Biochemist: The target is the ribosomal RNA large subunit methyltransferase E from Candidatus Bathyarchaeota archaeon, and the binder is a small designed protein.

Target sequence: MTRNWRLERRRDHYYWRAKREGYRSRAAYKLLEIHRKYRLFRPGLKVLDLGCSPGGWLQVAGSMVGPKGKVLGVDVKPIKPFKAGNISFLQHDVRSPELPGFALKELGGKVDLVLSDVSPNISGVWEVDHARQMELAEAAYKTALETLKPRGCLLVKVFEGDLVEGFRKTLKKHFGRVRTVKPKASRSRSSEIYLLAEGFKAATNPPRTSGGTRAREDSGGTP

Starting binder sequence: MKYTKIRLYYYDEDGEEIGESTVIYLKKLDEDELKSTVDFLIEQSADEDYAYDRIEVEVERVE

Modelled complex:
């Protein structure tokens, strides 16, 4: 384990770049790349970061949303405290049913962006690890359903495999667009990809063809 | 909903606030757990590049 870690560090220019530039992990460069291409962040946004330890994505999000925005990070692993008033950390399981309600309370309402870079504890059995990763991705999706504003976005890590297409179809039910993203900063041998789901469709009103006069059916319509 | 929220406020030698950190647990920490957790968070704060003179800690526990 230690021997493999040293070899990866020497070949991984993003790892050494992160150490030089003060990022807590090389994962920061994945998010920076995605932001540069898709403009994820603006000043003032509310962001929920699932699987945030050690905090590279919190550094990026906190900086981008600025002092008028707010970021809540969630992980079972502790992180070193941030000295930034717009970042809060919740040490908790991202799969917990309590999480969405608490996130809404802590962030003062629905959020603009849900991020998930969660990884399972690796068992070494691919079928188990793929299923565990998918379970975590589905938990992030369920949290997004309960926490996102209309037109909000979900960015979620998955591993390439048989279950991804079903998950993509599930995301399409509630989002206007789902993109597949493979950052250059991802390790080349990794099967990790990200799904960027944009244009969240919150609670639906049945659209009538309302090109004419408002009829009273809006008041007496579907329950 | 039970939670413990720990806020750390960092001050420089002139008494100016230079940082704030918030850590939350979805459970009520008892006195021993709270002491250990606060000590840990203070220790972890020393690993940052921020120079600070003192830390003030605020704890909120909710049943």
């Amino acid at each position: 384990m230690t021997r493999n870690w040293r070899l990866e560090r020497r070949r991984d220019h993003y790892y050494w770049r992160a150490k030089r530039e003060g990022y807590r992990s090389r994962a920061a460069y994945k998010l920076l790349e995605i932001h540069r291409k898709y403009r994820l962040f603006r000043p003032g946004l509310k962001v929920l970061d699932l699987g945030c330890s050690p905090g590279g994505w919190l550094q990026v999000a906190g900086s981008m949303v600025g002092p008028k925005g707010k970021v809540l990070g969630v992980d079972v692993k502790p992180i070193k405290p941030f000295k930034a008033g717009n970042i809060s950390f919740l040490q908790h399981d991202v799969r917990s049913p309590e999480l969405p309600g608490f996130a809404l309370k802590e962030l003062g309402g629905k959020v603009d962006l849900v991020l998930s870079d969660v990884s399972p504890n690796i068992s070494g059995v691919w079928e188990v690890d793929h299923a565990r990763q998918m379970e975590l991705a589905e938990a992030a999706y369920k949290t997004a359903l309960e926490t996102l504003k209309p037109r909000g976005c979900l960015l979620v890590k998955v591993f390439e495999g048989d279950l991804v297409e079903g998950f993509r179809k599930t995301l399409k039910k509630h989002f206007g667009r789902v993109r597949t993203v493979k950052p250059k900063a991802s390790r080349s041998r990794s099967s990790e990809i990200y799904l960027l789901a944009e244009g969240f469709k919150a609670a639906t009103n049945p659209p009538r063809t309302s090109g004419g006069t408002r009829a009273r059916e809006d008041s007496g319509g579907t329950p | 909903m039970k939670y413990t929220k720990i806020r750390l406020y960092y001050y420089d030698e002139d008494g100016e606030e230079i940082g704030e950190s918030t850590v939350i647990y979805l459970k009520k920490l008892d006195e021993d757990e709270l002491k250990s957790t606060v000590d840990f968070l203070i220790e972890q704060s020393a690993d940052e590049d921020y120079a600070y003179d003192r830390i003030e800690v605020e704890v909120e526990r909710v049943e």

The structures and binding effects discussed here are plausible, but they are computed predictions, not measurements. Each change is made to the incumbent, the best design so far. The first trial is E17Q, in a binder loop. E17 has no steady contact with the target. Does the change leave the binder binding better or worse than the incumbent?

Structural biologist: Worse, and by a wide margin, according to the prediction. The incumbent stays. The model finds no reliable placement for the variant, so there are no new contacts to read. Glutamine is close to glutamate in size but lacks its charge, and with no target contact at stake, the interface doesn't explain so large a drop.

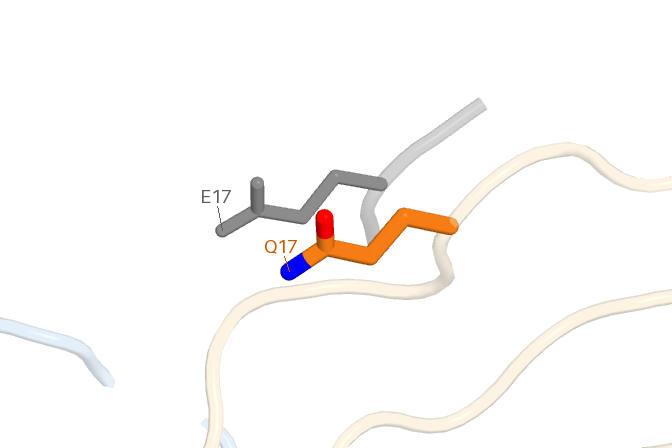
E17Q on the binder, with the old side chain in gray and the new one in orange; no target residue is close enough to be drawn. In every panel, a dashed line is a polar contact in that particular model; the text goes by what most predictions agree on, which may be fewer bonds.

Biochemist: The next trial combines Y10F, on the first strand, with Y50R and Y52W, both in a loop. Y10 and Y50 pack against the target's K83, and Y52 only grazes it. Does the set reduce binding to the target?

Structural biologist: Yes, the prediction is that it reduces it, so the incumbent is kept. Again the variant has no dependable placement. All three changes alter the tyrosine cluster around the target's K83, which may unsettle that contact, but the trial can't say which of them matters.

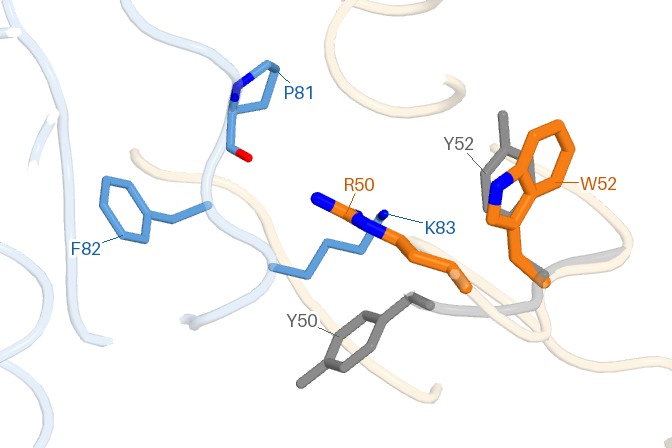
Y50R and Y52W, with the variant laid onto the earlier design's pose, near P81, F82 and K83 of the target.

Biochemist: Y3H is on the first strand, where Y3 packs against the target's F102. How does this variant compare with the incumbent in affinity?

Structural biologist: It is predicted to fall short, and the incumbent stays. H3 still lies against the target's F102, but the whole binder shifts, and the binder's M1 now touches the target's E98. Histidine's ring is smaller and more polar than tyrosine's, so it probably suits a greasy phenylalanine less well.

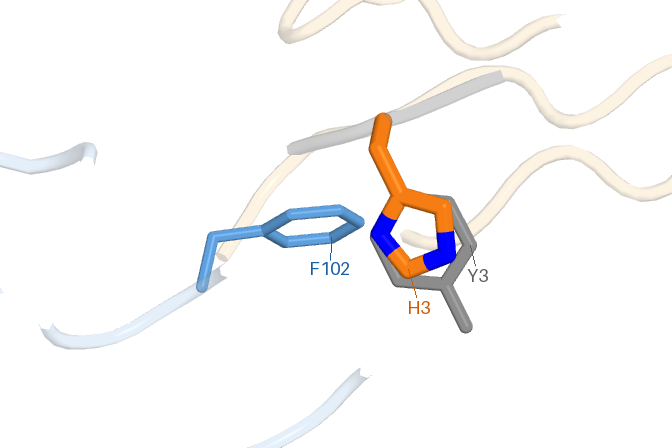
Y3H beside F102 of the target.

Biochemist: Now Y50L alone. Y50 sits in the loop, against the target's K83. Does the change make this a weaker binder?

Structural biologist: Yes, weaker by the prediction, and the incumbent is unchanged. L50 still packs on the target's K83, though the binder shifts. Leucine is smaller and has no polar group, so it is likely a poorer partner for a lysine, whose long chain ends in a charge.

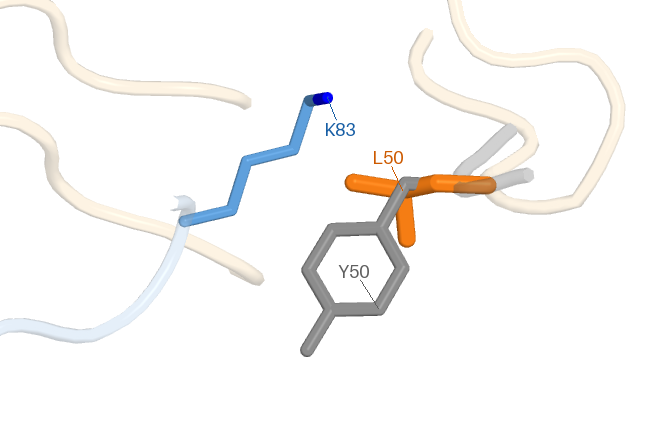
Y50L beside K83 of the target.

Biochemist: F40W is on the helix, where F40 rests on the target's P78. Is binding better or worse than the incumbent's?

Structural biologist: Better, the model predicts, so F40W is carried forward. W40 keeps the contact with the target's P78 and adds its neighbor I79. The likely reason is size: tryptophan offers a broader aromatic surface to these nonpolar residues.

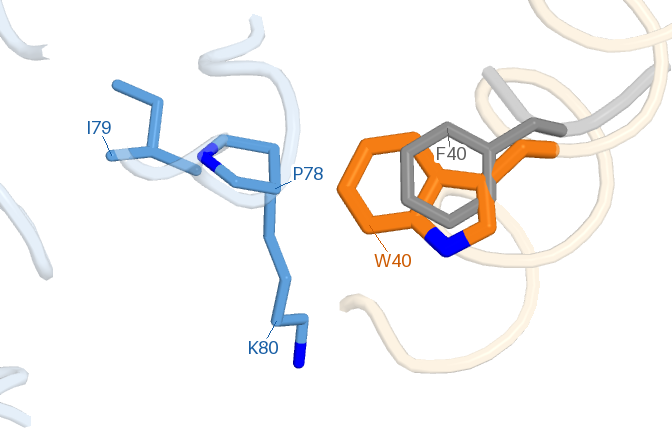
F40W near P78, I79 and K80 of the target.

Biochemist: The next trial joins I24S on the second strand, L26N in the loop after it, and L41F on the helix. I24 packs on the target's L90, F102 and E106, and its backbone hydrogen-bonds to the backbones of F89 and Q91. L26 covers the target's L90, H92 and F102, while L41 rests on P81. Does this set reduce binding?

Structural biologist: Yes, strongly, by the prediction, and the incumbent with W40 stays. No trustworthy placement emerges. Two of the changes put small or polar side chains where oily ones covered the target's L90 and F102, which plausibly costs nonpolar contact. Since the three came together, none can be blamed alone.

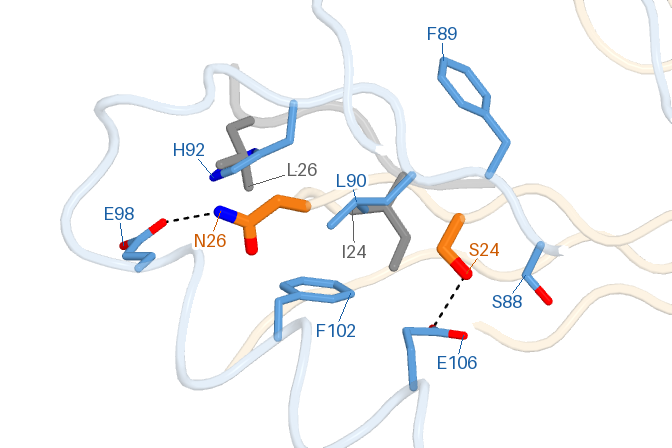
I24S and L26N near S88, F89, L90, H92, E98, F102 and E106 of the target.

Biochemist: I18V is on the second strand, at a residue with no steady target contact. How does its affinity compare with the incumbent's?

Structural biologist: It is expected to fall short, so the incumbent holds. V18 doesn't touch the target steadily either, but the binder shifts. K5 loses its salt bridge with the target's E106, S21 loses its side-chain hydrogen bond to the backbone of F82, and T22 moves from S88 to F82. Valine is slightly smaller than isoleucine, and the effect seems to be indirect, through the shifted placement.

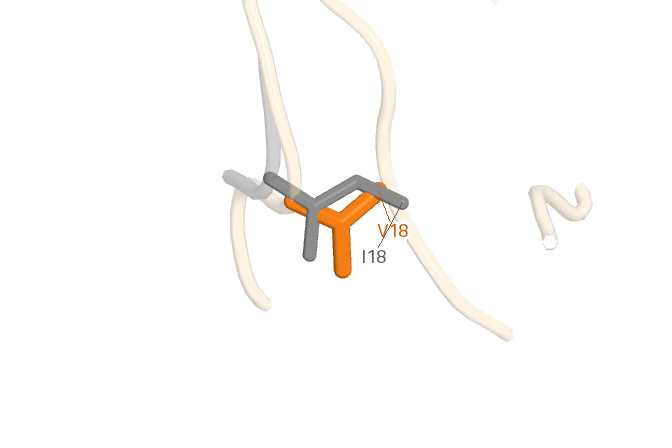
I18V, with the old binder laid onto the new pose; no target residue is close enough to be drawn.

Biochemist: Now I24N alone, on the second strand. I24 packs on the target's L90, F102 and E106, and its backbone pairs with F89 and Q91. Does asparagine here make a weaker binder?

Structural biologist: No, a stronger one is predicted, and N24 joins the incumbent. The backbone pairing survives, as does packing on the target's L90 and F102. The new side chain also hydrogen-bonds to S88 and to the backbone of F89. Elsewhere, the binder's Y3 trades F102 for K105. The gain probably comes from asparagine's polar group finding partners along the target strand that isoleucine can't use.

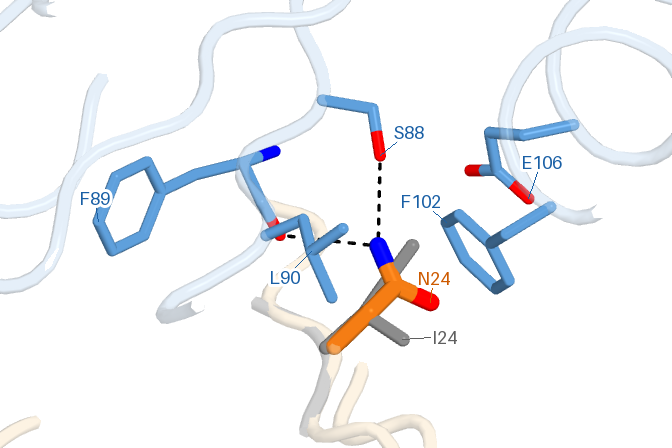
I24N near S88, F89, L90, F102 and E106 of the target.

Biochemist: D47E is in the loop after the helix, where D47 only grazes the target's K80. Better or worse than the incumbent?

Structural biologist: Worse, by the prediction, and the incumbent remains. Yet E47 forms a salt bridge with the target's K80, which should help if anything. The binder's Y52 does lose its packing on K83, but the contacts don't clearly account for the result.

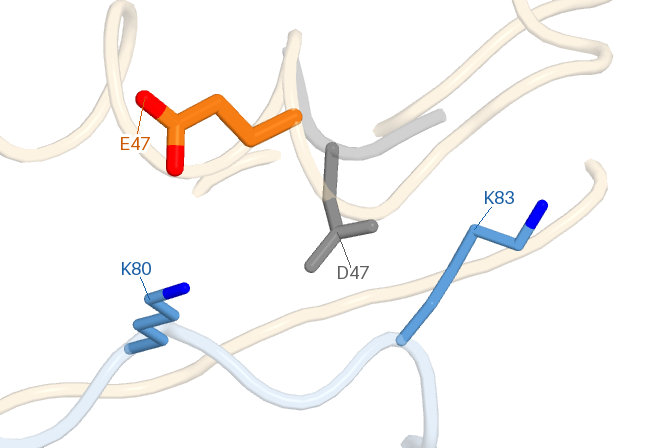
D47E near K80 and K83 of the target.

Biochemist: Y50R now comes alone. Y50 packs on the target's K83. Does arginine reduce binding?

Structural biologist: No, binding is predicted to hold about level, so the incumbent isn't replaced. The packing gives way to a hydrogen bond from the backbone of R50 to the target's K83. Arginine's positive charge near a lysine might look risky, but its side chain is long and polar, and the loop seems to tolerate it better than leucine.

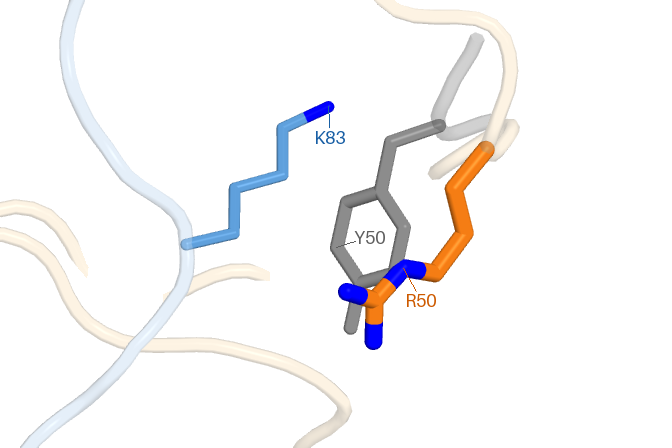
Y50R beside K83 of the target.

Biochemist: Next, I18V returns with V38I on the helix and E48P in the following loop. I18 barely touches the target's K83, and the other two have no steady contact. How does this variant compare in affinity?

Structural biologist: It is predicted to outperform the incumbent, so all three changes are carried forward. V18 only brushes the target's R10, and I38 and P48 stay clear of the target. The binder's Y3 regains packing on F102. Proline stiffens a loop, which may help, but the contacts explain little and the three effects can't be separated. I18V alone looked worse in an earlier incumbent, so its value may depend on its surroundings.

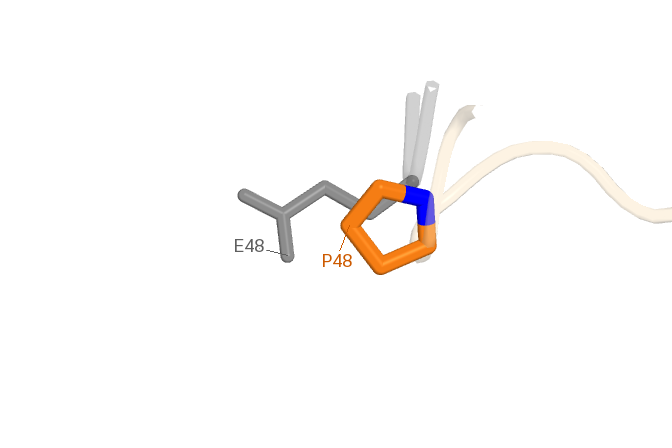
E48P, with the old binder laid onto the new pose; no target residue is close enough to be drawn.

Biochemist: K5Y is on the first strand, where K5 forms a salt bridge with the target's E106. Does it make a weaker binder?

Structural biologist: Yes, much weaker in the prediction, and the incumbent stays. Y5 has no steady target contact. The binder's M1 also loses G101 and F102, and Y3 loses its packing on K105. Tyrosine has no positive charge to offer a glutamate, which is the likely root of the loss.

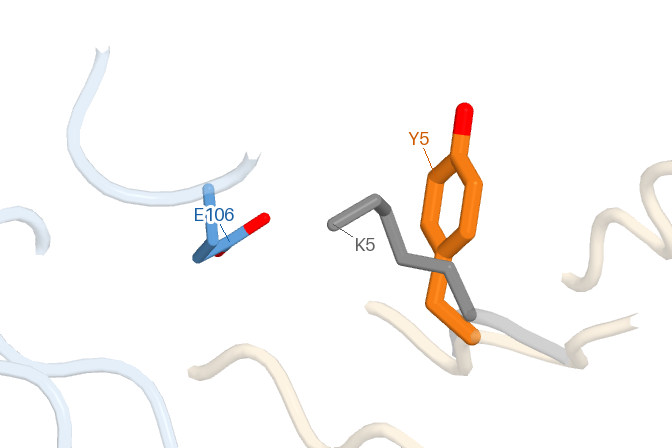
K5Y near E106 of the target.

Biochemist: And K5Q, at the same salt bridge? Better or worse?

Structural biologist: Neither; predicted binding is about equal, and the incumbent is retained. Q5 hydrogen-bonds to the target's E106, although Y3 loses its hydrogen bond to K105. A flexible polar side chain that still engages the glutamate appears to be enough, even without the charge.

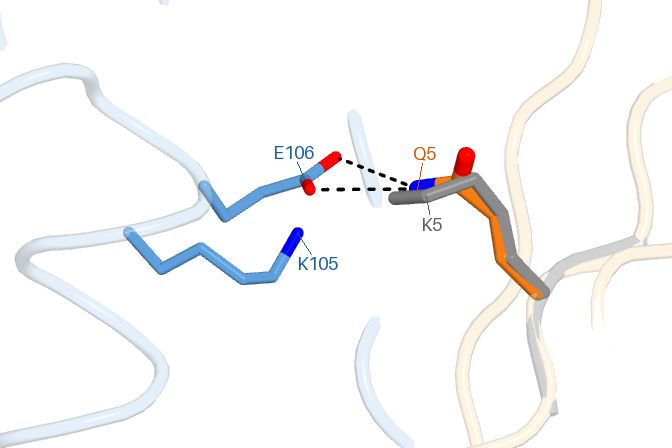
K5Q near K105 and E106 of the target.

Biochemist: Then K5G, which removes the side chain that reaches the target's E106. Does it reduce binding?

Structural biologist: Yes, by a large margin in the prediction, so the incumbent stands. The variant has no reliable placement. Glycine has nothing with which to engage E106, and its flexibility may also loosen the strand.

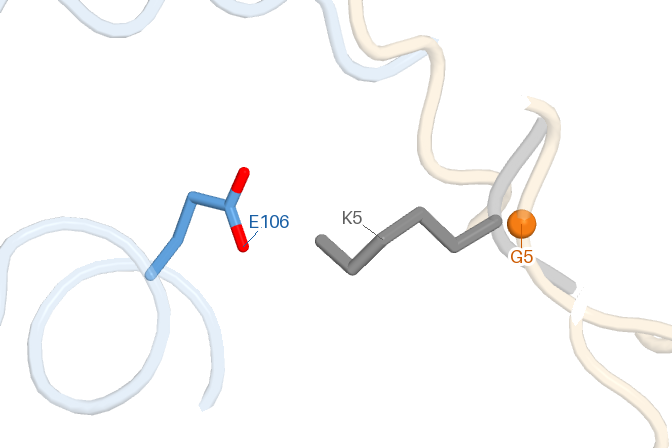
K5G, with the variant laid onto the earlier design's pose, near E106 of the target.

Biochemist: E17Q comes up again, now in the current incumbent. E17 still has no steady target contact. How do the affinities compare?

Structural biologist: They are predicted to match closely, and the incumbent is kept. Q17 touches nothing steadily, though the binder's Y3 loses its packing on F102. Losing a charge that faces no target partner should matter little. The heavy penalty seen in the starting design doesn't recur, so that earlier result says little about the position itself.

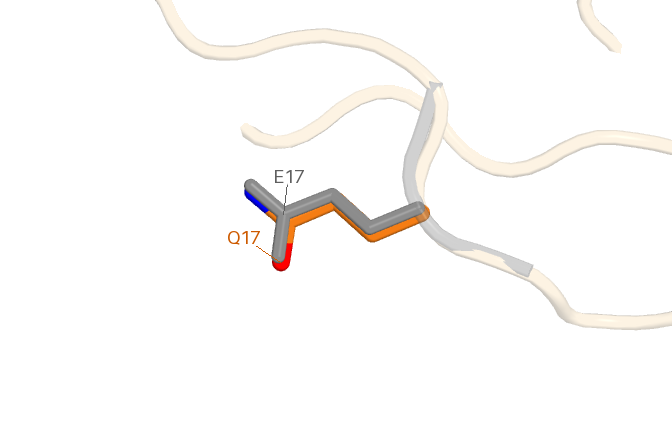
E17Q in the later design; no target residue is close enough to be drawn.

Biochemist: N24F is on the second strand. N24 hydrogen-bonds through its side chain to the target's S88 and the backbone of F89, and packs on L90 and F102. Does phenylalanine make a weaker binder?

Structural biologist: Yes, far weaker by the prediction, and the incumbent stays. F24 keeps the backbone pairing with the target's F89 and Q91 and packs on L90, F102 and E106, but the side-chain hydrogen bonds are gone. So are M1's contact with G101 and Y3's contacts with K105. Phenylalanine is bulky and can't replace asparagine's polar bonds, which probably explains the drop.

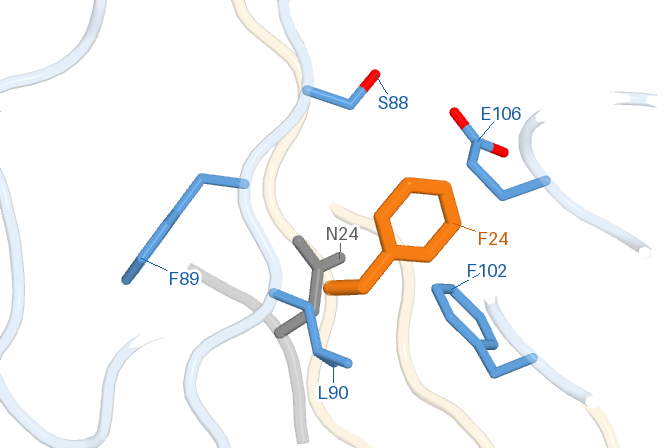
N24F near S88, F89, L90, F102 and E106 of the target.

Biochemist: Which design is the overall best?

Structural biologist: The one carrying I18V, I24N, V38I, F40W and E48P, predicted to bind far better than the start.

Final binder sequence: MKYTKIRLYYYDEDGEEVGESTVNYLKKLDEDELKSTIDWLIEQSADPDYAYDRIEVEVERVE

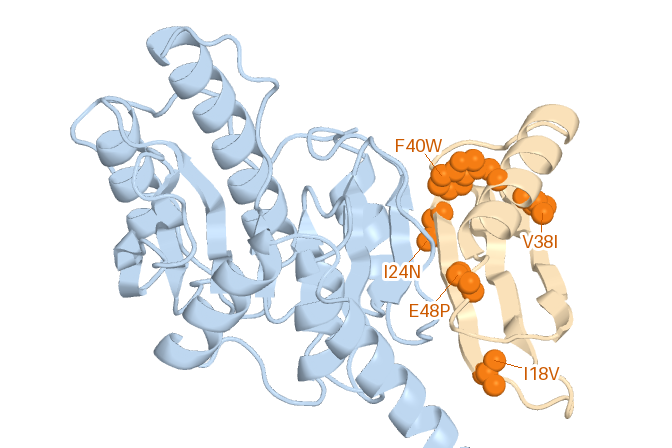
The whole final complex, with the target in pale blue, the binder in pale orange and the side chains that differ from the start as orange spheres.

Biochemist: So what does this target want from a binder?

Structural biologist: The predictions favor a strand that pairs with the target's F89 and Q91 and carries asparagine at 24, where isoleucine does less well and phenylalanine much worse. Position 5 needs a polar side chain that engages E106: lysine or glutamine, not tyrosine or glycine. Tyrosine at 3 suits F102 and K105 better than histidine does.

On the helix, a broad aromatic at 40 covers P78. Around K83, position 50 accepts tyrosine or arginine but not leucine. Aspartate is favored over glutamate at 47, for reasons the contacts leave unclear; in the final model it pairs with the target's R17.

L26 lies against L90 and F102, and L41 against P81. Keeping both is prudent, though they were only changed together with position 24. The benefit of V18, I38 and P48 belongs to the set, not to any one of them.